# Minibinder edits against ATP synthase subunit delta

The target is ATP synthase subunit delta from Oscillospiraceae.

Target sequence: MEGIVAQRYAASLFEVGVEQNCLDSFLEEMTALNEVFTQNEELVKLLHTPTVSKEEKLELVENIFGGKVSQYVLNFLKIMTEKGRMDQIFGVYNQFKLLYNKEKNIQEITAVTAIPLQGPLFDKLKEKLEQVTGKQVILTNQVDPSILGGVIIRMQDDQVDASVKTRLEDLKQHISAIIA

Starting binder: DDSEEEIRERIKNDNSREVNPGGLAALKKLIKAIVKALKKSSSSGMSLKALIALIKALAKAYSKRKSSSQ

The two are predicted to dock like this:
């Protein structure tokens, strides 16, 4: 659960993406930025530190990201830098992705199994999850040998009603019987 | 403090829709060079002003290496 600042910035970028029909490119760029910042947190610290002036931070953002991301995303980074919100960049990405998935009717689901799901079984599970949820499913398989067997279905489901949860439990039992 | 309307208008200010297909790959390479410089500056005691100048120089050098396919 992200704080109100991250939600506000993500919603703002999302609405621009809707208006300008740029949601897909924004997600691509924000995903790349999140990866970069996650692997290189010293850069986030530099853009957030009070010992570097606001003007210098904005110049760094222009020099680093200019011409490499869209002008929309560049402007967004400059706003966050100017307002001293760069420490919120990870939360902004998480909130933007949630808004994107909701808009595109996408559900991200992780299937935890003791052994890797074979390709055909992976495809069947994905198809059944799409039928049960009514959404496009992005399925990831995590292997955890310590589980006794069967399948654990993990999803963010704040918007999944009780009838879908019941059908997911039935599906879980069917899939566990097949792969166990 | 920060209103969504203000943020949206500023995002759209002076906008361009150009998408550089190789830009994200170039960004990742530039970031690796910058992080290397940041790590060296921590161990060497480089002044903050010198560090900022180095980062600007790296960014400029990577801008001159634009792909010919663009």
């Amino acid at each position: 659960m992200e704080g109100i600042v991250a939600q506000r910035y993500a919603a703002s970028l999302f609405e621009v993406g809707v208006e300008q029909n740029c949601l897909d490119s924004f997600l691509e760029e924000m995903t790349a930025l999140n990866e970069v910042f996650t692997q290189n947190e010293e850069l986030v610290k530099l853009l957030h530190t009070p010992t570097v002036s606001k003007e210098e931070k904005l110049e760094l953002v222009e020099n680093i990201f200019g011409g490499k991301v869209s002008q929309y995303v560049l402007n967004f980074l400059k706003i966050m830098t100017e307002k001293g919100r760069m420490d919120q960049i990870f939360g902004v990405y998480n909130q933007f992705k949630l808004l994107y998935n909701k808009e595109k009717n996408i559900q991200e689901i992780t299937a935890v199994t003791a052994i890797p799901l074979q390709g055909p079984l992976f495809d069947k599970l994905k198809e059944k999850l799409e039928q049960v949820t009514g959404k496009q499913v992005i399925l990831t398989n995590q292997v955890d040998p310590s589980i006794l067997g069967g399948v654990i279905i993990r999803m963010q489901d704040d918007q999944v009603d009780a009838s879908v949860k019941t059908r997911l439990e039935d599906l879980k039992q069917h899939i566990s019987a097949i792969i166990a | 403090d920060d209103s969504e309307e203000e943020i949206r208008e500023r995002i759209k200010n002076d906008n361009s829709r150009e998408v550089n297909p190789g830009g994200l790959a170039a960004l990742k390479k530039l970031i690796k060079a910058i992080v290397k410089a940041l790590k060296k500056s921590s161990s060497s005691g480089m002044s903050l002003k010198a560090l900022i100048a180095l980062i600007k120089a790296l960014a400029k050098a990577y801008s001159k290496r634009k792909s010919s396919s663009q």

All structures and binding outcomes here are computed predictions, not measurements.

## The connecting loop and helix ends

When Arg17Pro and Val19Ala are introduced into the starting binder, predicted binding improves. Neither original residue, in the loop connecting helices 1 and 2, holds a steady contact. Pro17 now rests against target Glu62 and Leu74, and Ala19 against target Val69. Proline may stiffen the loop while the smaller alanine lets it settle closer. Both edits are carried forward.

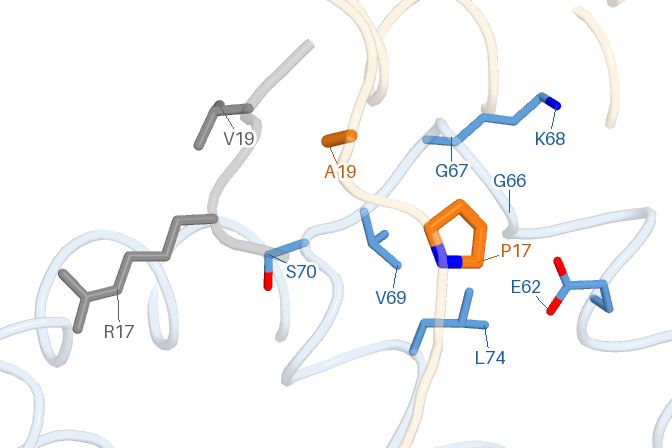
Arg17Pro and Val19Ala near target Glu62, Val69 and Leu74, with the old binder laid onto the new pose, old side chains gray, new ones orange and target residues blue. Dashes in these pictures mark polar contacts in a single prediction; a bond that most other predictions lack is treated as absent in the text.

Our calculations indicate that Arg10Leu with Leu48Ser strongly disfavors complex formation. Arg10, in helix 1, lies against target Ile79 and pairs with Glu82, while Leu48, in helix 3, covers target Val52. The edits remove a charge pair and a hydrophobic contact, but the mutant cannot be placed reliably, so the cause is uncertain.

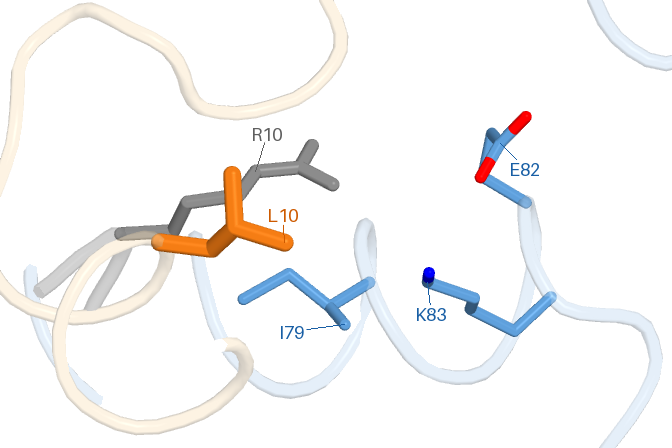
Arg10Leu with target Ile79, Glu82 and Lys83.

The mutant carrying Asp2Glu and Gly23Ala is predicted to bind far less tightly than the best design so far. Asp2, in the N-terminal loop, hydrogen-bonds to target Arg8 and Tyr9 and pairs with Arg85. Gly23, in helix 2, grazes target Gly67 and Lys68. Both edits add bulk, but without a dependable model of the complex, crowding is only a guess.

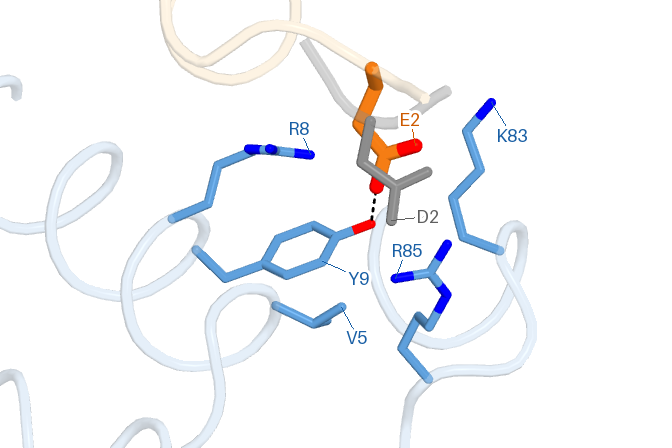
Asp2Glu with target Arg8, Tyr9, Lys83 and Arg85.

## The helical faces

Leu30Gln with Ile52Val loosens the binder's predicted hold on the target. In helix 2, Gln30 replaces leucine's packing against target Ile64 and Lys68 with hydrogen bonds. In helix 3, Ile52 reaches target Val52, Glu56 and Leu60, whereas the shorter valine only brushes Leu60. The new polar contacts apparently do not repay the lost hydrophobic ones.

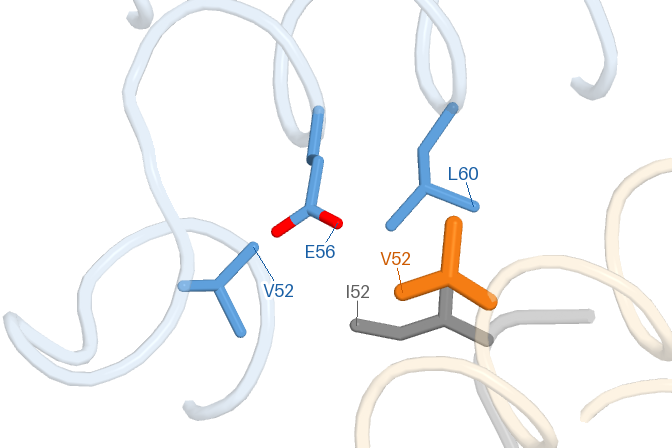
Ile52Val with target Val52, Glu56 and Leu60.

When Arg8Lys, Ile31Met and Leu38Ile enter the best design so far, predicted binding improves. Lys8 keeps arginine's helix 1 contacts with target Ser12, Glu15 and Val16 and adds a salt bridge to Glu19. In helix 2, the longer, flexible Met31 extends beyond target Val36 to Asn40, Leu43 and Phe65. Ile38 meets target Glu42 and Leu43, where leucine only skimmed Glu42. Each change could contribute, and all are kept.

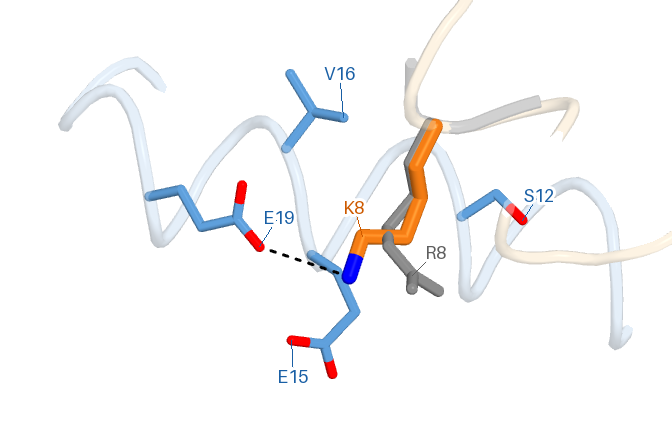
Arg8Lys with target Ser12, Glu15, Val16 and Glu19.

## Polar contacts and neighboring side chains

Calculations indicate that Asp2Ile with Ser16Asp strongly disfavors the complex. Ile2 retains the backbone bond to target Arg8 but gives up the hydrogen bond to Tyr9 and the salt bridge to Arg85. In the connecting loop, Ser16 hydrogen-bonds to target Gln71, Asn75 and Lys78, while aspartate makes no lasting contact. That network may depend on a small hydroxyl side chain.

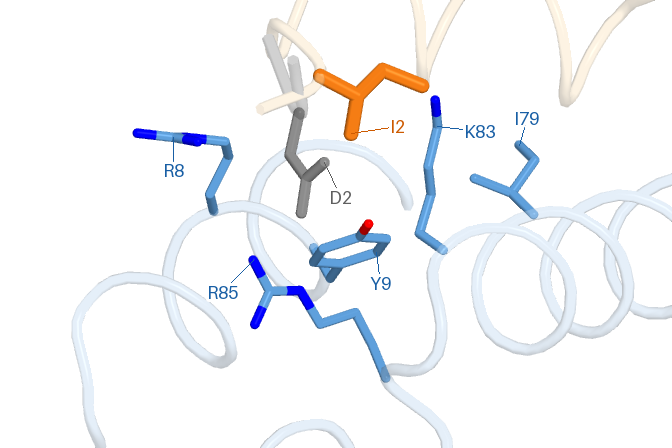
Asp2Ile with target Arg8, Tyr9, Lys83 and Arg85.

The Glu6Ser and Ala59Asp mutant is expected to bind far less tightly than the best design so far. Glu6, in helix 1, forms a salt bridge with target Lys83, and Ala59, in helix 3, sits against target Asn63. No reliable arrangement emerges for the mutant. Either losing the bridge or forcing a charge into a close contact could be responsible.

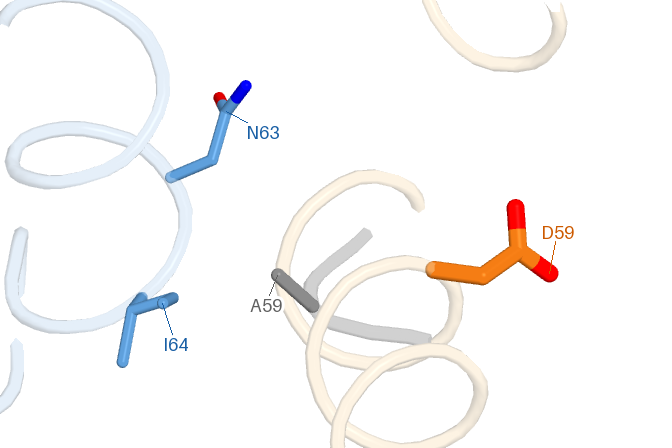
Ala59Asp with target Asn63 and Ile64.

Ser16Asn, Ala19Trp and Asn20Gln together leave the modelled hold much looser. Trp19 touches target Ser70 as well as Val69, but Asn16 loses serine's hydrogen bonds, and Gln20 loses the backbone bond to target Gly67. All the replacements are larger, which suggests that the connecting loop no longer fits closely.

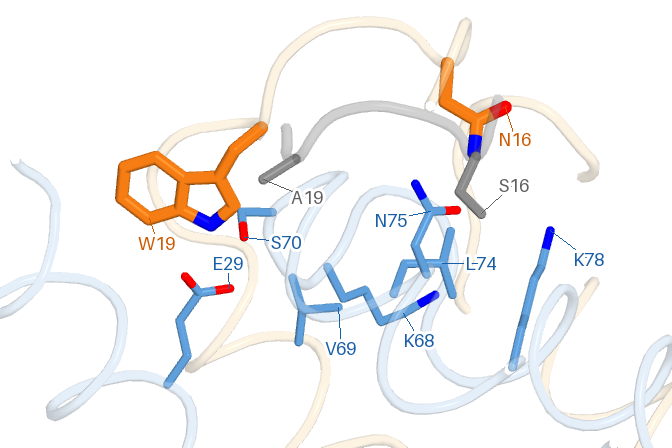
Ser16Asn and Ala19Trp with target Val69, Ser70, Leu74, Asn75 and Lys78.

With Asn20Gly and Ile38Leu introduced, predicted binding declines sharply. Gly20 lets go of target Gly67, and binder Ser16 loses its backbone bond to target Asn75, perhaps because glycine makes the loop too mobile. Leu38 shifts from target Glu42 and Leu43 to Val52. Both replacements tried for Asn20 lose the Gly67 bond, although neither is tested alone.

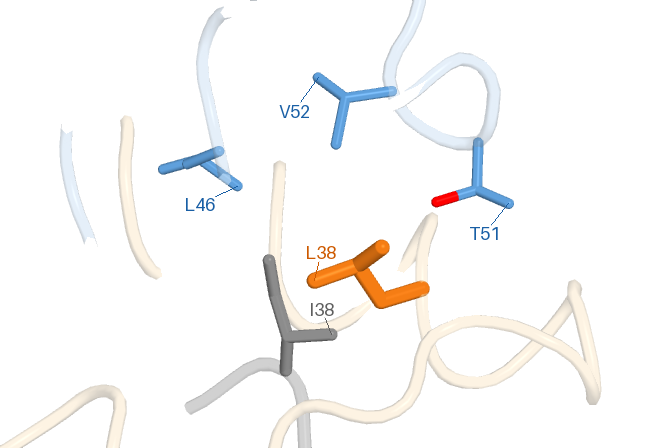
Ile38Leu with target Leu46, Thr51 and Val52, the old binder laid onto the new pose.

## Contacts along helices 2 and 3

Our calculations indicate that Leu24Asn with Ala59Thr strongly disfavors complex formation. Leu24, in helix 2, lies across target Glu28, Glu29 and Ala32 and shares a backbone hydrogen bond with Lys68. Asparagine offers less nonpolar surface there, and threonine adds a branch beside target Asn63. The mutant's placement is too uncertain to separate these possibilities.

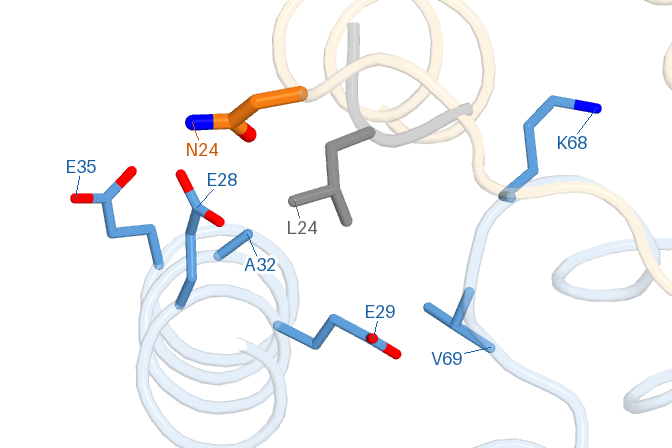
Leu24Asn with target Glu28, Glu29, Ala32 and Lys68.

The mutant with Leu48Pro and Ser63Asn is predicted to bind more tightly than the best design so far. Pro48 gives up leucine's packing against target Leu46 and Val52, but binder Leu51 now meets Leu46. Further along helix 3, Ser63 only grazes target Lys68, whereas the longer asparagine hydrogen-bonds to it and to the backbone of target Asn63. These bonds plausibly help, and both edits are carried forward.

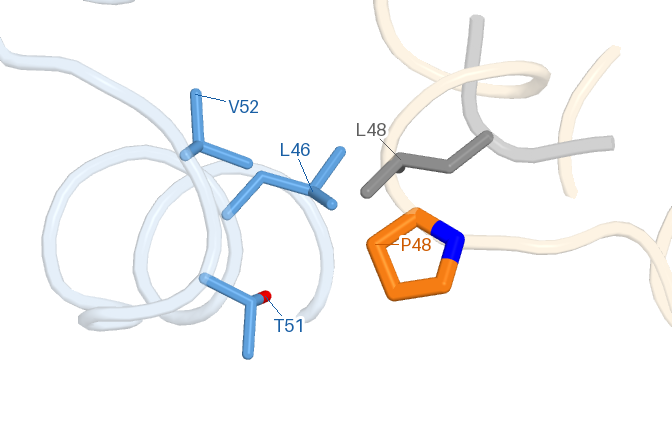
Leu48Pro with target Leu46, Thr51 and Val52.

Asp14Arg, Val35Lys and Ile55Ala leave the computed hold about as it was. In the connecting loop, Arg14 loses aspartate's contacts with target Asn75. In helix 2, Lys35 stays against target Asn40 and adds a hydrogen bond to the Gln39 backbone. In helix 3, Ala55 keeps target Leu60 but cannot reach Ile64. Gains and losses may cancel, and the edits are not kept.

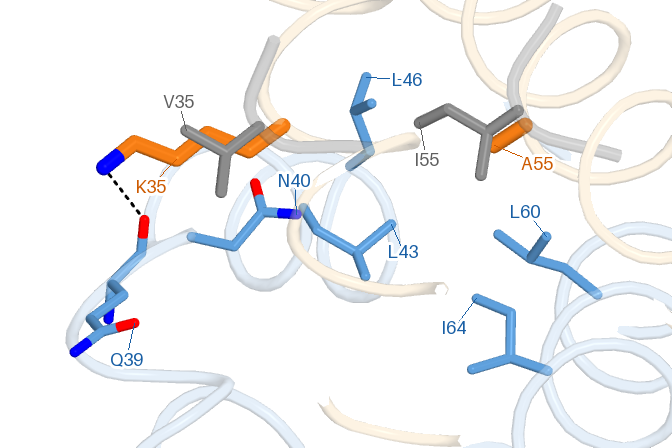
Val35Lys and Ile55Ala with target Gln39, Asn40, Leu60 and Ile64.

When Lys28Phe and Leu51Val are introduced, predicted binding holds roughly steady. In helix 2, Phe28 exchanges a salt bridge with target Glu35 for ring contacts with Ala32, Glu35 and Val36. Val51 touches target Leu46 just as leucine does. The exchange appears about even, and the best design so far stands.

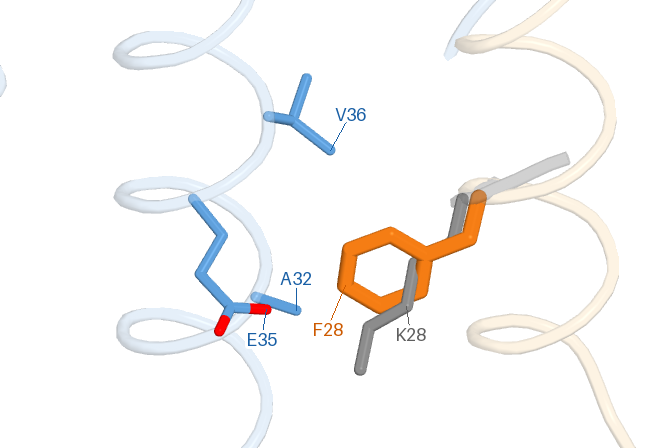
Lys28Phe with target Ala32, Glu35 and Val36.

## Helix 1 and the N-terminus

Calculations indicate that Arg10Phe with Lys28Phe disfavors the complex. Phe28 makes the same contacts as in the preceding, roughly neutral mutant, which points toward position 10. Phe10 lies against target Asn75, Lys78 and Ile79 but forfeits the salt bridge to Glu82, and binder Asp14 loses its bond to target Asn75. Arginine's pairing seems worth its proximity to the like-charged target Lys83.

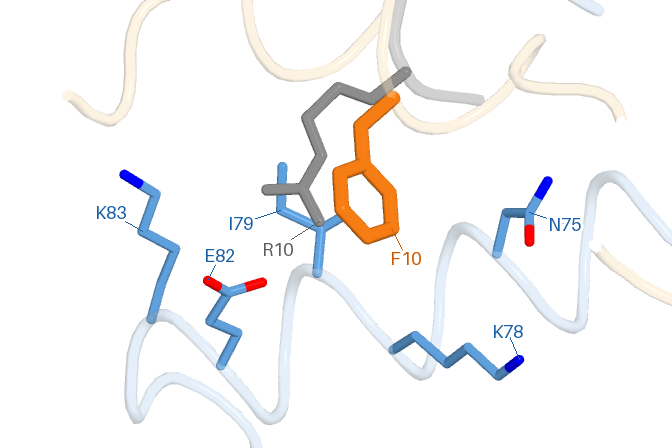
Arg10Phe with target Asn75, Lys78, Ile79 and Glu82.

The Asp2Pro and Ala25Lys mutant is predicted to bind about as tightly as the best design so far, which stands. Pro2 loses aspartate's hydrogen bond to target Tyr9 and salt bridge to Lys83. Binder Asp1, however, now bonds to Tyr9 and pairs with target Arg85, possibly compensating. Position 25, in helix 2, has no stable contact with either side chain.

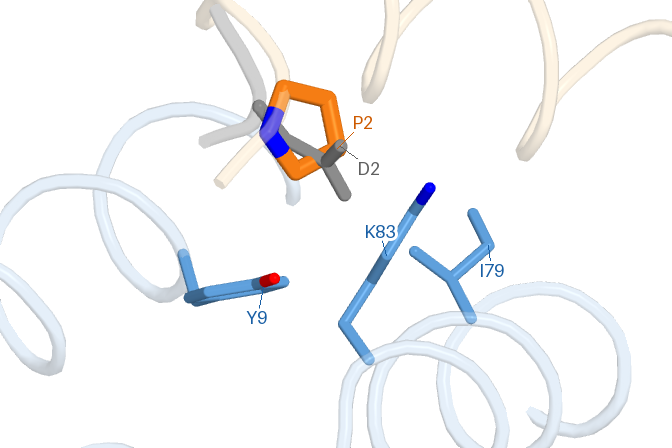
Asp2Pro with target Tyr9, Ile79 and Lys83.

Ile7Gly with Ile38Arg leaves the predicted hold much looser. Ile7, in helix 1, nestles against target Arg8, Tyr9 and Ser12. Glycine abandons these contacts and may also weaken the helix. Arg38 turns isoleucine's contact with target Glu42 into a salt bridge, but the pair remains unfavorable and is discarded.

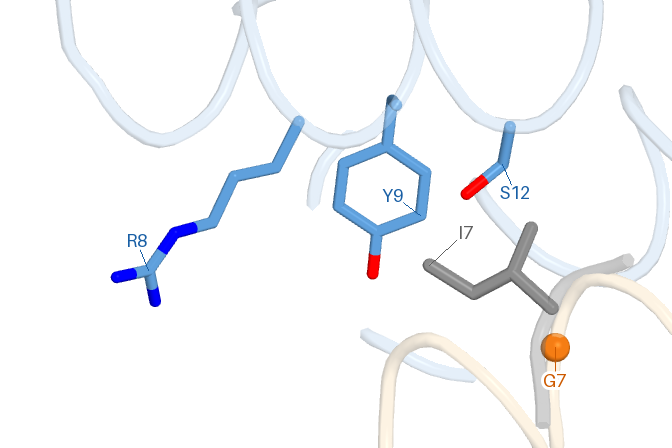
Ile7Gly with target Arg8, Tyr9 and Ser12.

## What the target wants from a binder

The best design overall carries Arg8Lys, Arg17Pro, Val19Ala, Ile31Met, Leu38Ile, Leu48Pro and Ser63Asn. It is predicted to bind far better than the starting binder, with a confidently modelled interface.

Final binder: DDSEEEIKERIKNDNSPEANPGGLAALKKLMKAIVKAIKKSSSSGMSPKALIALIKALAKAYNKRKSSSQ

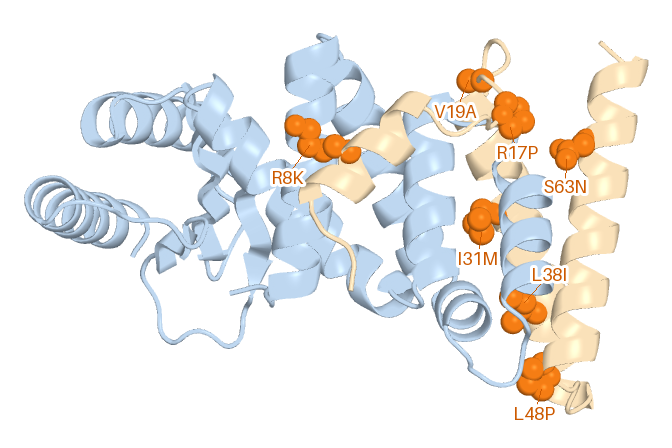
The whole final complex, with the target pale blue, the binder pale orange and side chains that differ from the start as orange spheres.

Because the edits come in groups, preferences at single positions are inferences. In binder helix 1, the predictions favor hydrophobic Ile7 and Ile11 against the target helix bearing Tyr9, Ser12 and Val16. Around them, positive side chains at 8, 10 and 12 pair with target Glu19 and Glu82. An aspartate near the N-terminus suits target Tyr9 and the nearby positive charges.

In the binder's connecting loop, they favor compact residues: Ser16, Pro17, Ala19 and Asn20, which follow the target from Glu62 to Lys78.

In binder helices 2 and 3, they favor nonpolar side chains at 24, 27, 30, 31, 38 and 52. Methionine at 31 reaches target Leu43 and Phe65, a small alanine fits at 59, and asparagine at 63 supplies hydrogen bonds. Positions 25, 28, 35 and 51 appear more tolerant.

The predictions argue against enlarging residues 16, 19 and 20 together, placing glycine at 7 or 20, removing the charge at 10, shortening Ile52, or making 24, 30 or 59 polar.